Engineer: The target is a Zn-ribbon domain-containing OB-fold protein from Bacillaceae, and the binder is an 89-residue minibinder.

Target sequence: MAVDSQISRPIPDIEKNKLYGPYFQGLQNNKLLVQQCNKCEHVQWPARDFCNRCHDSKLGWKEIQQSGNVYTYSVMYRAFHPWYKDRLPYAVVAVELEEGIRMLGSYFGSDVESLECGMRMKASFDKVNEDVTVLTWIKDETK

Starting binder: GRIVEIEDPNGDGWVRSQLHDDVVEELKANFEEFVAALAAEDADEDDLPKAEEFEENGQPMLRLTFYNADDMDEFLASMTARGIILANQ

Co-folded model of the target and the binder:
């Protein structure tokens, strides 16, 4: 796959998403981190200022498994940013890693039309630059 | 769940999703409301977006066809803002 990127890949604005700091650092280290309440041990995603079960404000971070099942997806035949014009079609995939924990990532496999809910996926950590790694999904063929 | 396609008649700039049934019902409700709003704005009836439900290879399908790119973009933007259709991260 030729990836000639005269146009910069869109990346998340880490400064505007400071609550997600440990998540982004986890990606740099090939780990998926989500919040876990220090009081009731509830695991939650997306990140919030309080535990959504017991409302305590003391939240830690927990490493979770990196494989799961496709919950839903969208195949894009339109470039919503110029970087994607040479990479169509691609998908945005929500993968369920634990009950209620669904993480978004792009899927750039050439067989995007074969995606279906329930399919096994595993994390791929795409280093965009020295400071940013993003989550993508690839098929988990370790059956 | 159901395969949902959102497209223009030429197939350009479209999205294909597999959605859970409760999400499909929310999408259909929003689509009907969107079409009703367009009809109230003196839109030509032949240019109104259309929904088609059918089965293909045992899979239930919903296809939404837009005849105006701005209308399709507005609808998609609304559905992504509501979390109904996945788009960029």
């Amino acid at each position: 796959m030729a990836v000639d990127s005269q146009i910069s890949r869109p990346i998340p604005d880490i400064e505007k998403n400071k609550l997600y700091g440990p998540y982004f650092q986890g990606l740099q280290n090939n780990k998926l981190l989500v919040q876990q309440c220090n009081k009731c041990e509830h695991v939650q995603w997306p990140a919030r200022d309080f535990c959504n079960r017991c409302h305590d404000s003391k939240l830690g971070w927990k490493e979770i498994q990196q494989s799961g099942n496709v919950y839903t997806y969208s195949v894009m035949y339109r470039a919503f940013h110029p970087w994607y014009k040479d990479r169509l079609p691609y998908a945005v995939v929500a993968v369920e890693l634990e009950e209620g924990i669904r993480m978004l990532g792009s899927y750039f496999g050439s067989d995007v039309e074969s995606l279906e809910c329930g399919m096994r996926m595993k994390a791929s950590f795409d280093k965009v630059n020295e400071d940013v790694t993003v989550l993508t999904w690839i098929k988990d063929e370790t059956k | 769940g159901r395969i949902v396609e959102i497209e223009d008649p030429n197939g350009d700039g479209w999205v294909r999703s597999q959605l859970h049934d409760d999400v499909v019902e929310e999408l259909k409700a929003n689509f009907e409301e969107f079409v009703a709003a367009l009809a109230a704005e003196d839109a030509d009836e032949d240019d109104l977006p259309k929904a088609e439900e059918f089965e293909e290879n045992g899979q239930p399908m919903l296809r939404l066809t837009f005849y105006n790119a701005d209308d399709m973009d507005e609808f998609l933007a609304s559905m992504t803002a509501r979390g109904i259709i996945l788009a960029n991260q």

Where is the site?

Analyst: It centres on the target's strand from Y71 to M76, with neighbouring strands and the loop carrying Y77, R78 and F80. The binder's second strand pairs with it through backbone hydrogen bonds, while binder L86 nestles among target side chains. Every structure and outcome here is a computational prediction, and none comes from an assay.

Engineer: What do V15I, R16E and A87V do to the starting design?

Analyst: That candidate ranks worse. On the binder's strand, I15 reaches target F80 as well as M76, and E16 rests against target Y77. In the loop, V87 meets target M76 more fully. However, binder Q18 loses hydrogen bonds to target Y73 and C117, which may outweigh those gains.

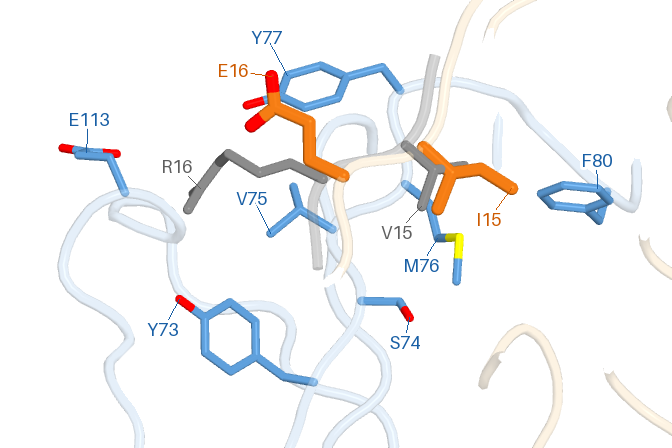
R16E and V15I beside target M76, Y77 and F80, with old side chains gray, new ones orange and target residues blue. Only one of the repeated predictions is pictured each time, with dashes for its possible hydrogen bonds; the description keeps to bonds found in a majority of the models.

Engineer: And Q18D with N88F?

Analyst: The pair is predicted to bind more weakly. Binder D18 keeps the strand pairing, but its shorter side chain seems unable to reach the hydrogen bonds glutamine makes to target Y73 and the C117 backbone. In the binder's loop, F88 gives up a hydrogen bond to target Y90 for only glancing contact.

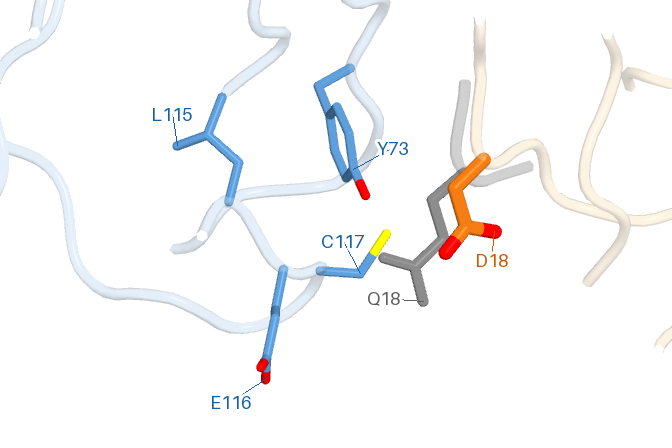
Q18D beside target Y73 and C117.

Engineer: How about R16E with D73E?

Analyst: The predicted effect is negative, and the binder has no reliable placement. Originally, binder R16 pairs with the target V75 backbone, and D73, on the second helix, forms a salt bridge with target R78. Reversing one charge or lengthening the other side chain could be responsible.

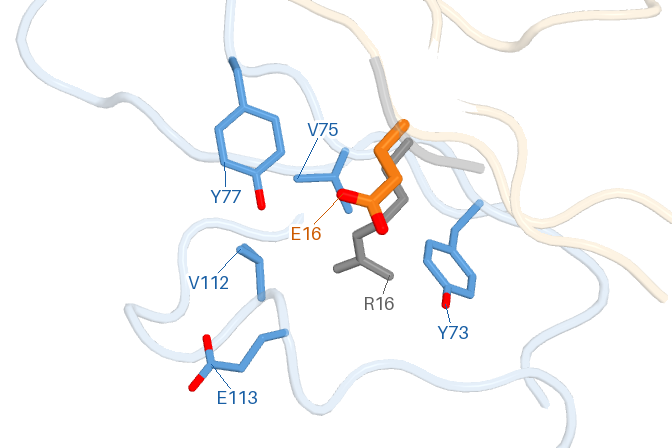
R16E near target V75 and E113.

Engineer: What happens with H20G and A87P?

Analyst: This candidate ranks far worse, with no trustworthy model of the complex. Glycine removes the binder histidine that lies against target Y71 and hydrogen-bonds to its backbone. Proline constrains the loop right beside binder L86, so either substitution might disturb an anchor.

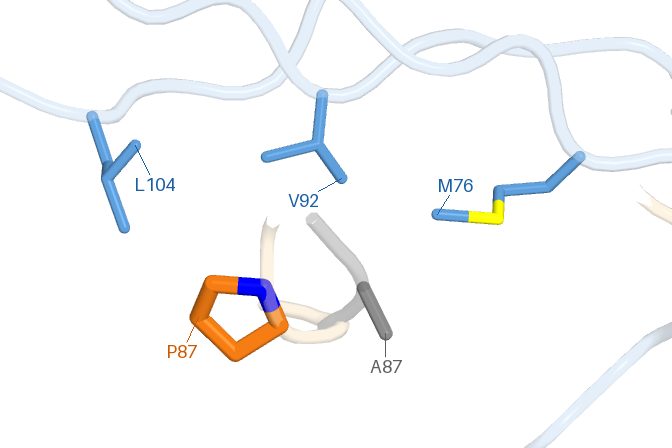
A87P near target M76, V92 and L104.

Engineer: Suppose R16E comes with M72F and A87D?

Analyst: Together they are predicted to be harmful. Binder E16 retains its backbone pairing, F72 only brushes target R78, and D87 stays at the fringe of target M76 and V92, much like the old residues. The contacts explain little, though aspartate may suit those nonpolar neighbours poorly.

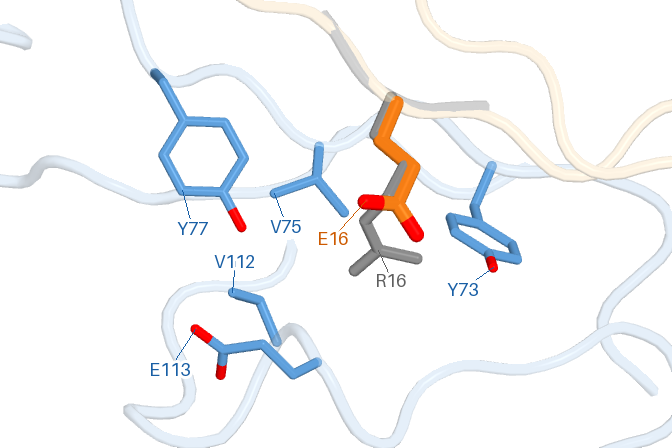
R16E with target Y73, V75 and E113.

Engineer: What about H20N, L86D and N88Q?

Analyst: Predicted binding is much weaker, and the binder's position becomes uncertain. Its original L86 sits among target T72, Y73, V92, V93, A94 and L104, where burying a charge should be costly. Binder contacts with target Y71 and Y90 are also at stake, so L86D is only a suspect.

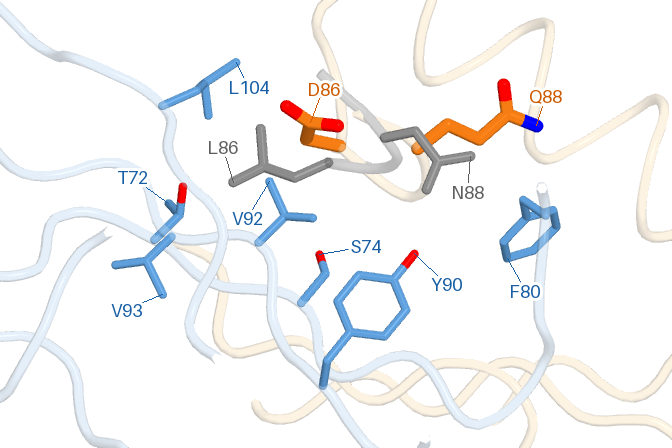
L86D and N88Q near target Y90, V92 and L104.

Engineer: And W14Y alone?

Analyst: It ranks worse. Like tryptophan, tyrosine at this binder strand position lies against target Y77 and pairs with its backbone. The ring is smaller, but the contacts show no clear cause.

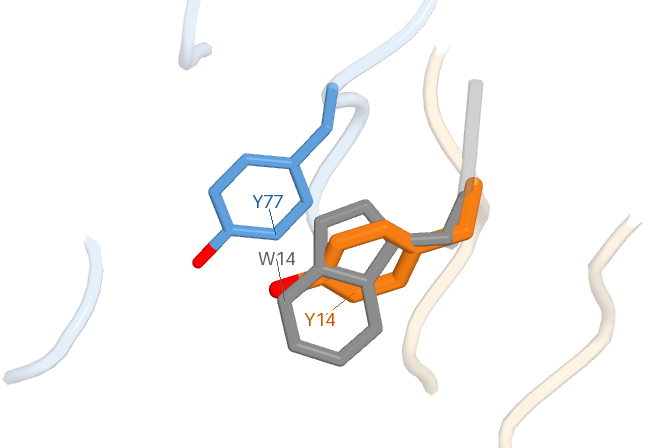
W14Y beside target Y77.

Engineer: How do S17Y and L19Q fare?

Analyst: The predicted effect is strongly negative, and no dependable binding mode emerges. Binder S17 sits snugly against target S74 and hydrogen-bonds to it, so a bulky ring may crowd the paired strands. Binder L19 only grazes target T72, though losing it could affect the binder's own fold.

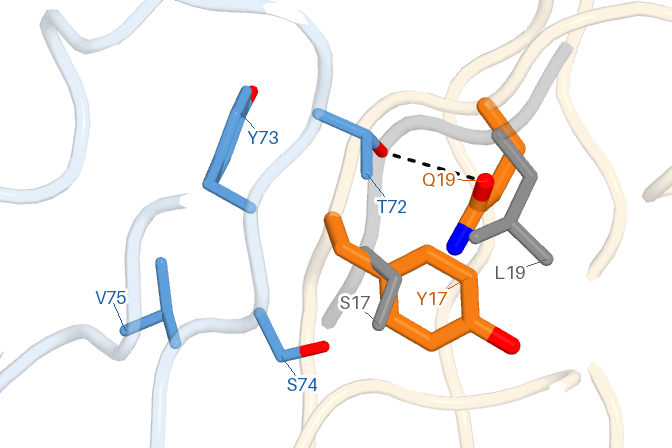
S17Y and L19Q along target T72 to V75.

Engineer: What of S17Q with Q18L?

Analyst: That candidate ranks far worse and cannot be placed with confidence. Glutamine enlarges the binder's small S17 opposite target S74, while leucine cannot supply the side-chain hydrogen bonds from binder Q18 to target Y73 and C117.

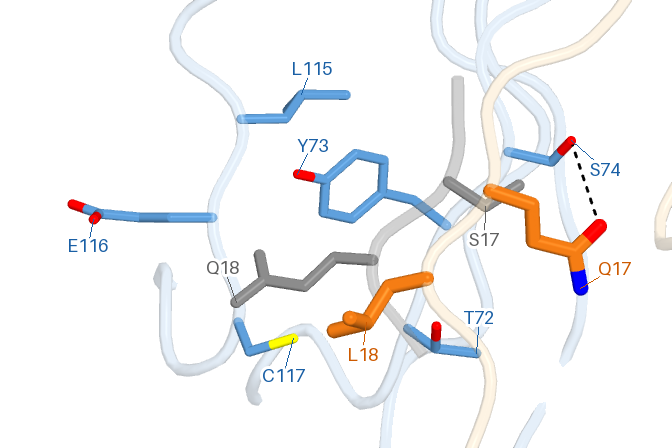
Q18L and S17Q near target Y73, S74 and C117.

Engineer: And R16K, H20S and I85K?

Analyst: They are predicted to be very harmful, leaving the complex poorly defined. Lysine preserves the charge at binder position 16, but serine removes the ring against target Y71. The other lysine replaces a nonpolar loop residue that skims target S74. Their effects cannot be separated.

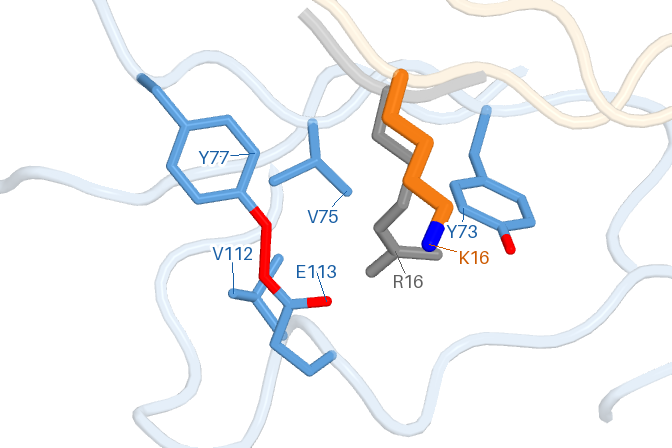
R16K near target Y73, V75 and E113.

Engineer: What do S17A, Q18R and H20N give?

Analyst: Much weaker predicted binding, again without a credible arrangement. Alanine lacks the hydroxyl that bonds to target S74, arginine brings length and positive charge beside target Y73 and C117, and asparagine has no ring for target Y71. The starting design remains the running best.

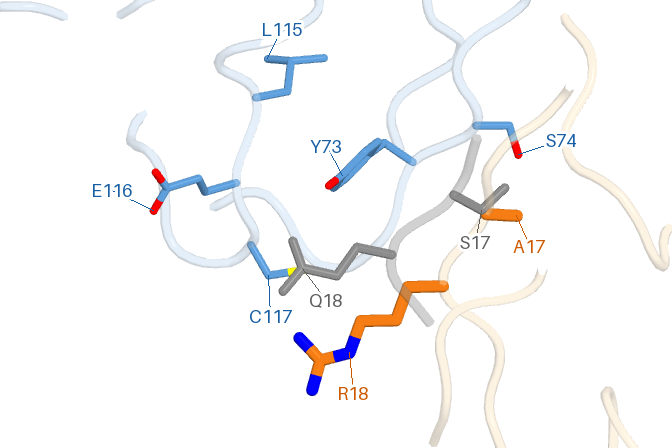
Q18R and S17A near target Y73, S74 and C117.

Engineer: How does Q18E do?

Analyst: It is predicted to bind more tightly and becomes the running best. Glutamate matches glutamine's reach, keeping the backbone bonds to target T72 and Y73 and the further hydrogen bonds to Y73 and C117. Binder V15 also gains contact with target F80. A carboxylate may accept those hydrogen bonds more strongly, which would fit the shorter aspartate missing them.

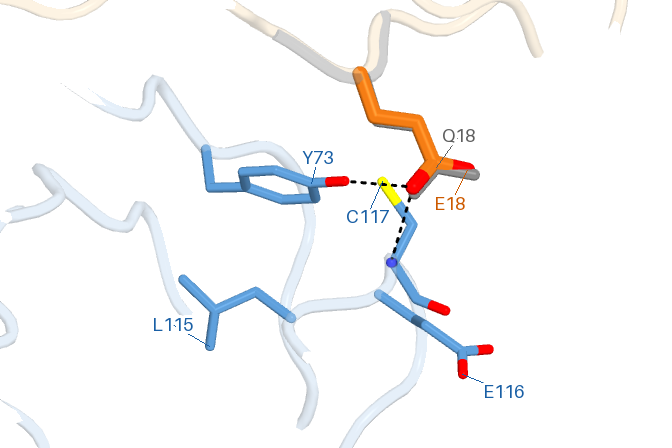
Q18E beside target Y73 and C117.

Engineer: From there, what about E18K, M72I and I85L?

Analyst: The candidate ranks far worse. Binder K18 preserves the strand pairing but loses the side-chain hydrogen bonds, plausibly because lysine cannot accept them. Binder I72 remains marginal to target R78, and L85 has no lasting contact. A new salt bridge from binder D8 to target R78 does not rescue it.

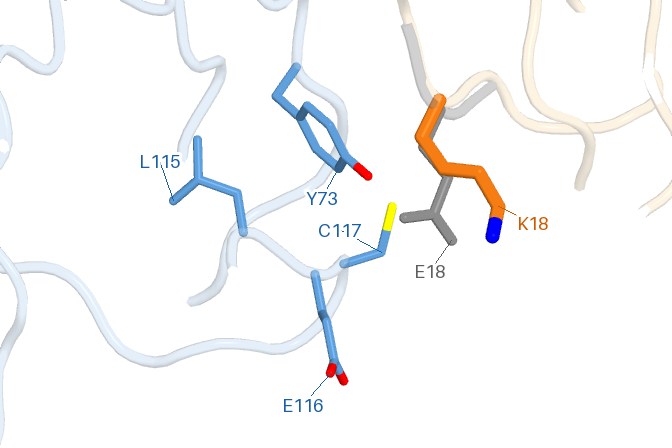
E18K beside target Y73 and C117.

Engineer: And V15N, R16I and Q89Y?

Analyst: Their predicted effect is strongly negative. Binder N15 trades nonpolar contact with target M76 and F80 for hydrogen bonds to S74 and V75, while I16 adds contact with target Y77. At the binder's tail, Y89 abandons glutamine's hold on target G105 and L135. Binder L76 also loses target F80, so reduced nonpolar coverage may contribute.

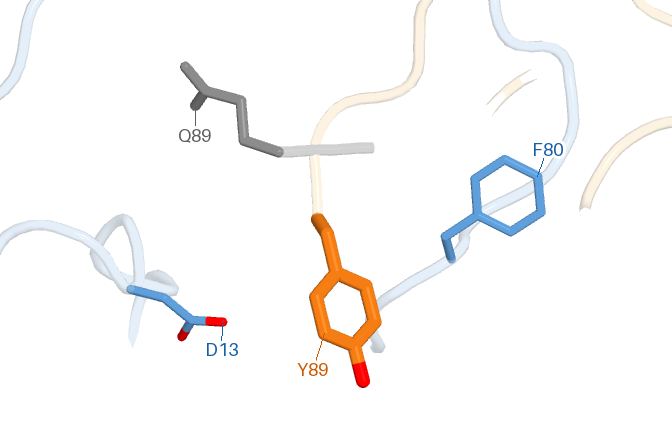
Q89Y near target D13 and F80, with the old binder overlaid on the new pose.

Engineer: What comes of A43V, M72F and A87L?

Analyst: This candidate ranks better, and all three carry forward. Binder F72 now lies against target F80, and L87 covers target M76 and F80, where alanine had only slight contact with M76 and V92. Binder V43 makes no steady contact. Covering that nonpolar patch is a likely explanation, and since M72F earlier missed F80 alongside R16E and A87D, its role seems to depend on its company.

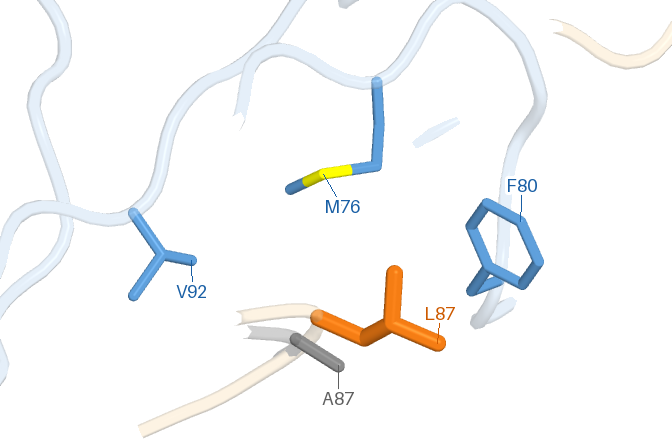
A87L with target M76, F80 and V92.

Engineer: How about L19V, I85L and Q89H on that design?

Analyst: They are predicted to be harmful. Binder V19 still just grazes target T72, and L85 loses a faint contact with target S74. The clearest change is at binder H89, which gives up glutamine's contact with target G105 and its hydrogen bonds to S106 and the L135 backbone, perhaps freeing the tail.

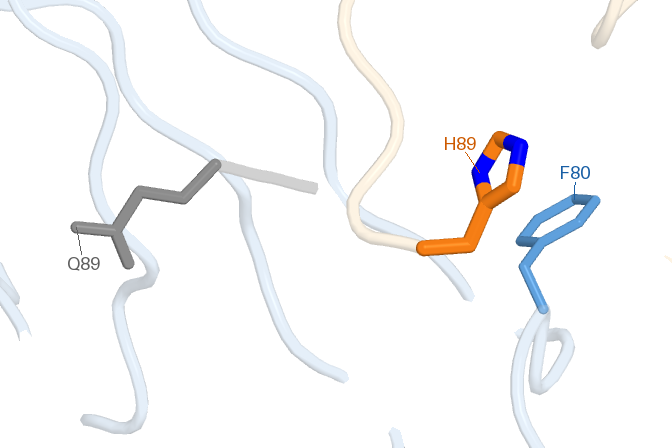
Q89H near target F80, with the old binder overlaid on the new pose.

Engineer: What about W14Y together with T80S?

Analyst: The pair is predicted to bind more tightly and becomes the running best. Binder Y14 keeps the same contacts with target Y77, and helix position 80 has no steady contact before or after. The contacts do not explain the gain. W14Y alone ranked worse in the starting design, so T80S or the intervening substitutions may matter.

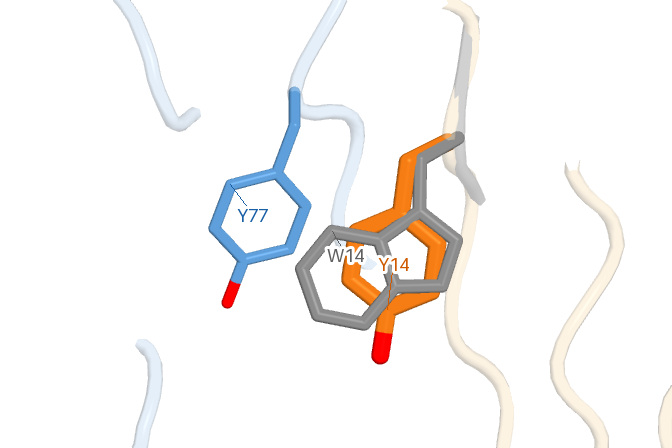
W14Y next to target Y77.

Engineer: And the reversions Y14W, V43A and L87A?

Analyst: That candidate ranks far worse. Binder W14 still meets target Y77, and A43 stays off the interface, but A87 retains only target M76 and loses F80. Binder Q89 also lets go of target G105, S106 and L135, suggesting that leucine may help seat the tail.

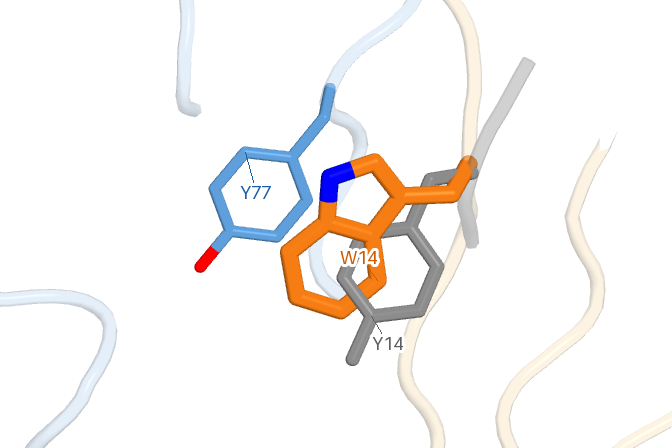
Y14W beside target Y77.

Engineer: What do Y14I and H20F do?

Analyst: Predicted binding is much weaker. Binder I14 keeps its contacts with target Y77, though without an aromatic ring. Binder F20 still lies against target Y71 but cannot make histidine's hydrogen bond to its backbone. Either loss could matter.

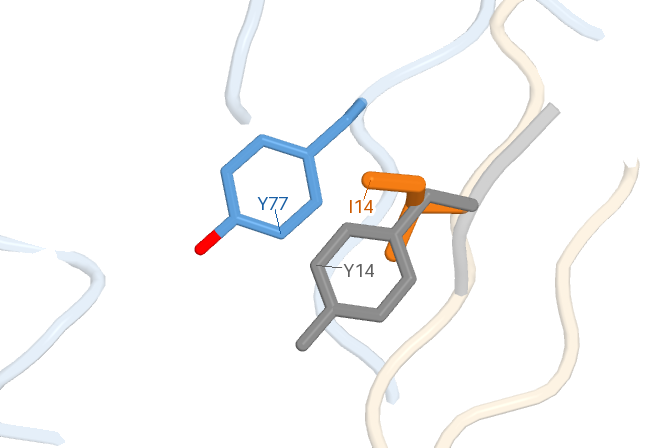
Y14I beside target Y77.

Engineer: Which design comes out best overall?

Analyst: The one carrying W14Y, Q18E, A43V, M72F, T80S and A87L. It ranks far better than the start, and its interface is predicted with confidence.

Final binder: GRIVEIEDPNGDGYVRSELHDDVVEELKANFEEFVAALAAEDVDEDDLPKAEEFEENGQPMLRLTFYNADDFDEFLASMSARGIILLNQ

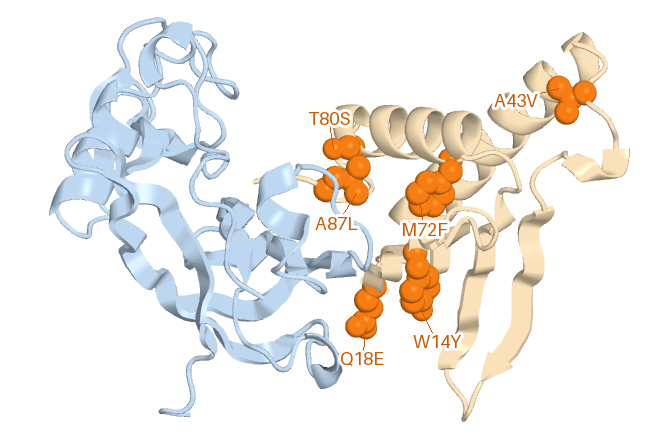
The final complex, with the target pale blue, the binder pale orange and side chains that differ from the start as orange spheres.

Engineer: So what does this target want from a binder?

Analyst: The predictions favor a strand paired along target T72 to Y77. On the binder, that means an aromatic residue at 14 against target Y77, a small serine at 17 facing target S74, glutamate at 18 reaching target Y73 and C117, and histidine at 20 for target Y71. Binder R16 forms a salt bridge with target E113 in the final model, as binder D73 does with target R78.

They also favor nonpolar cover, with binder L86 among target V92, A94 and L104, and binder V15, F72, L76 and L87 around the target's M76 and F80 patch. Binder Q89 ties the tail to target S106 and L135.

Most unfavorable substitutions come in groups, so the cautions are inferences: avoid bulk at binder position 17, short, nonpolar or positive side chains at 18, negative charge at 16, 86 or 87, proline at 87, and replacements that forfeit the hydrogen bonds of H20 or Q89.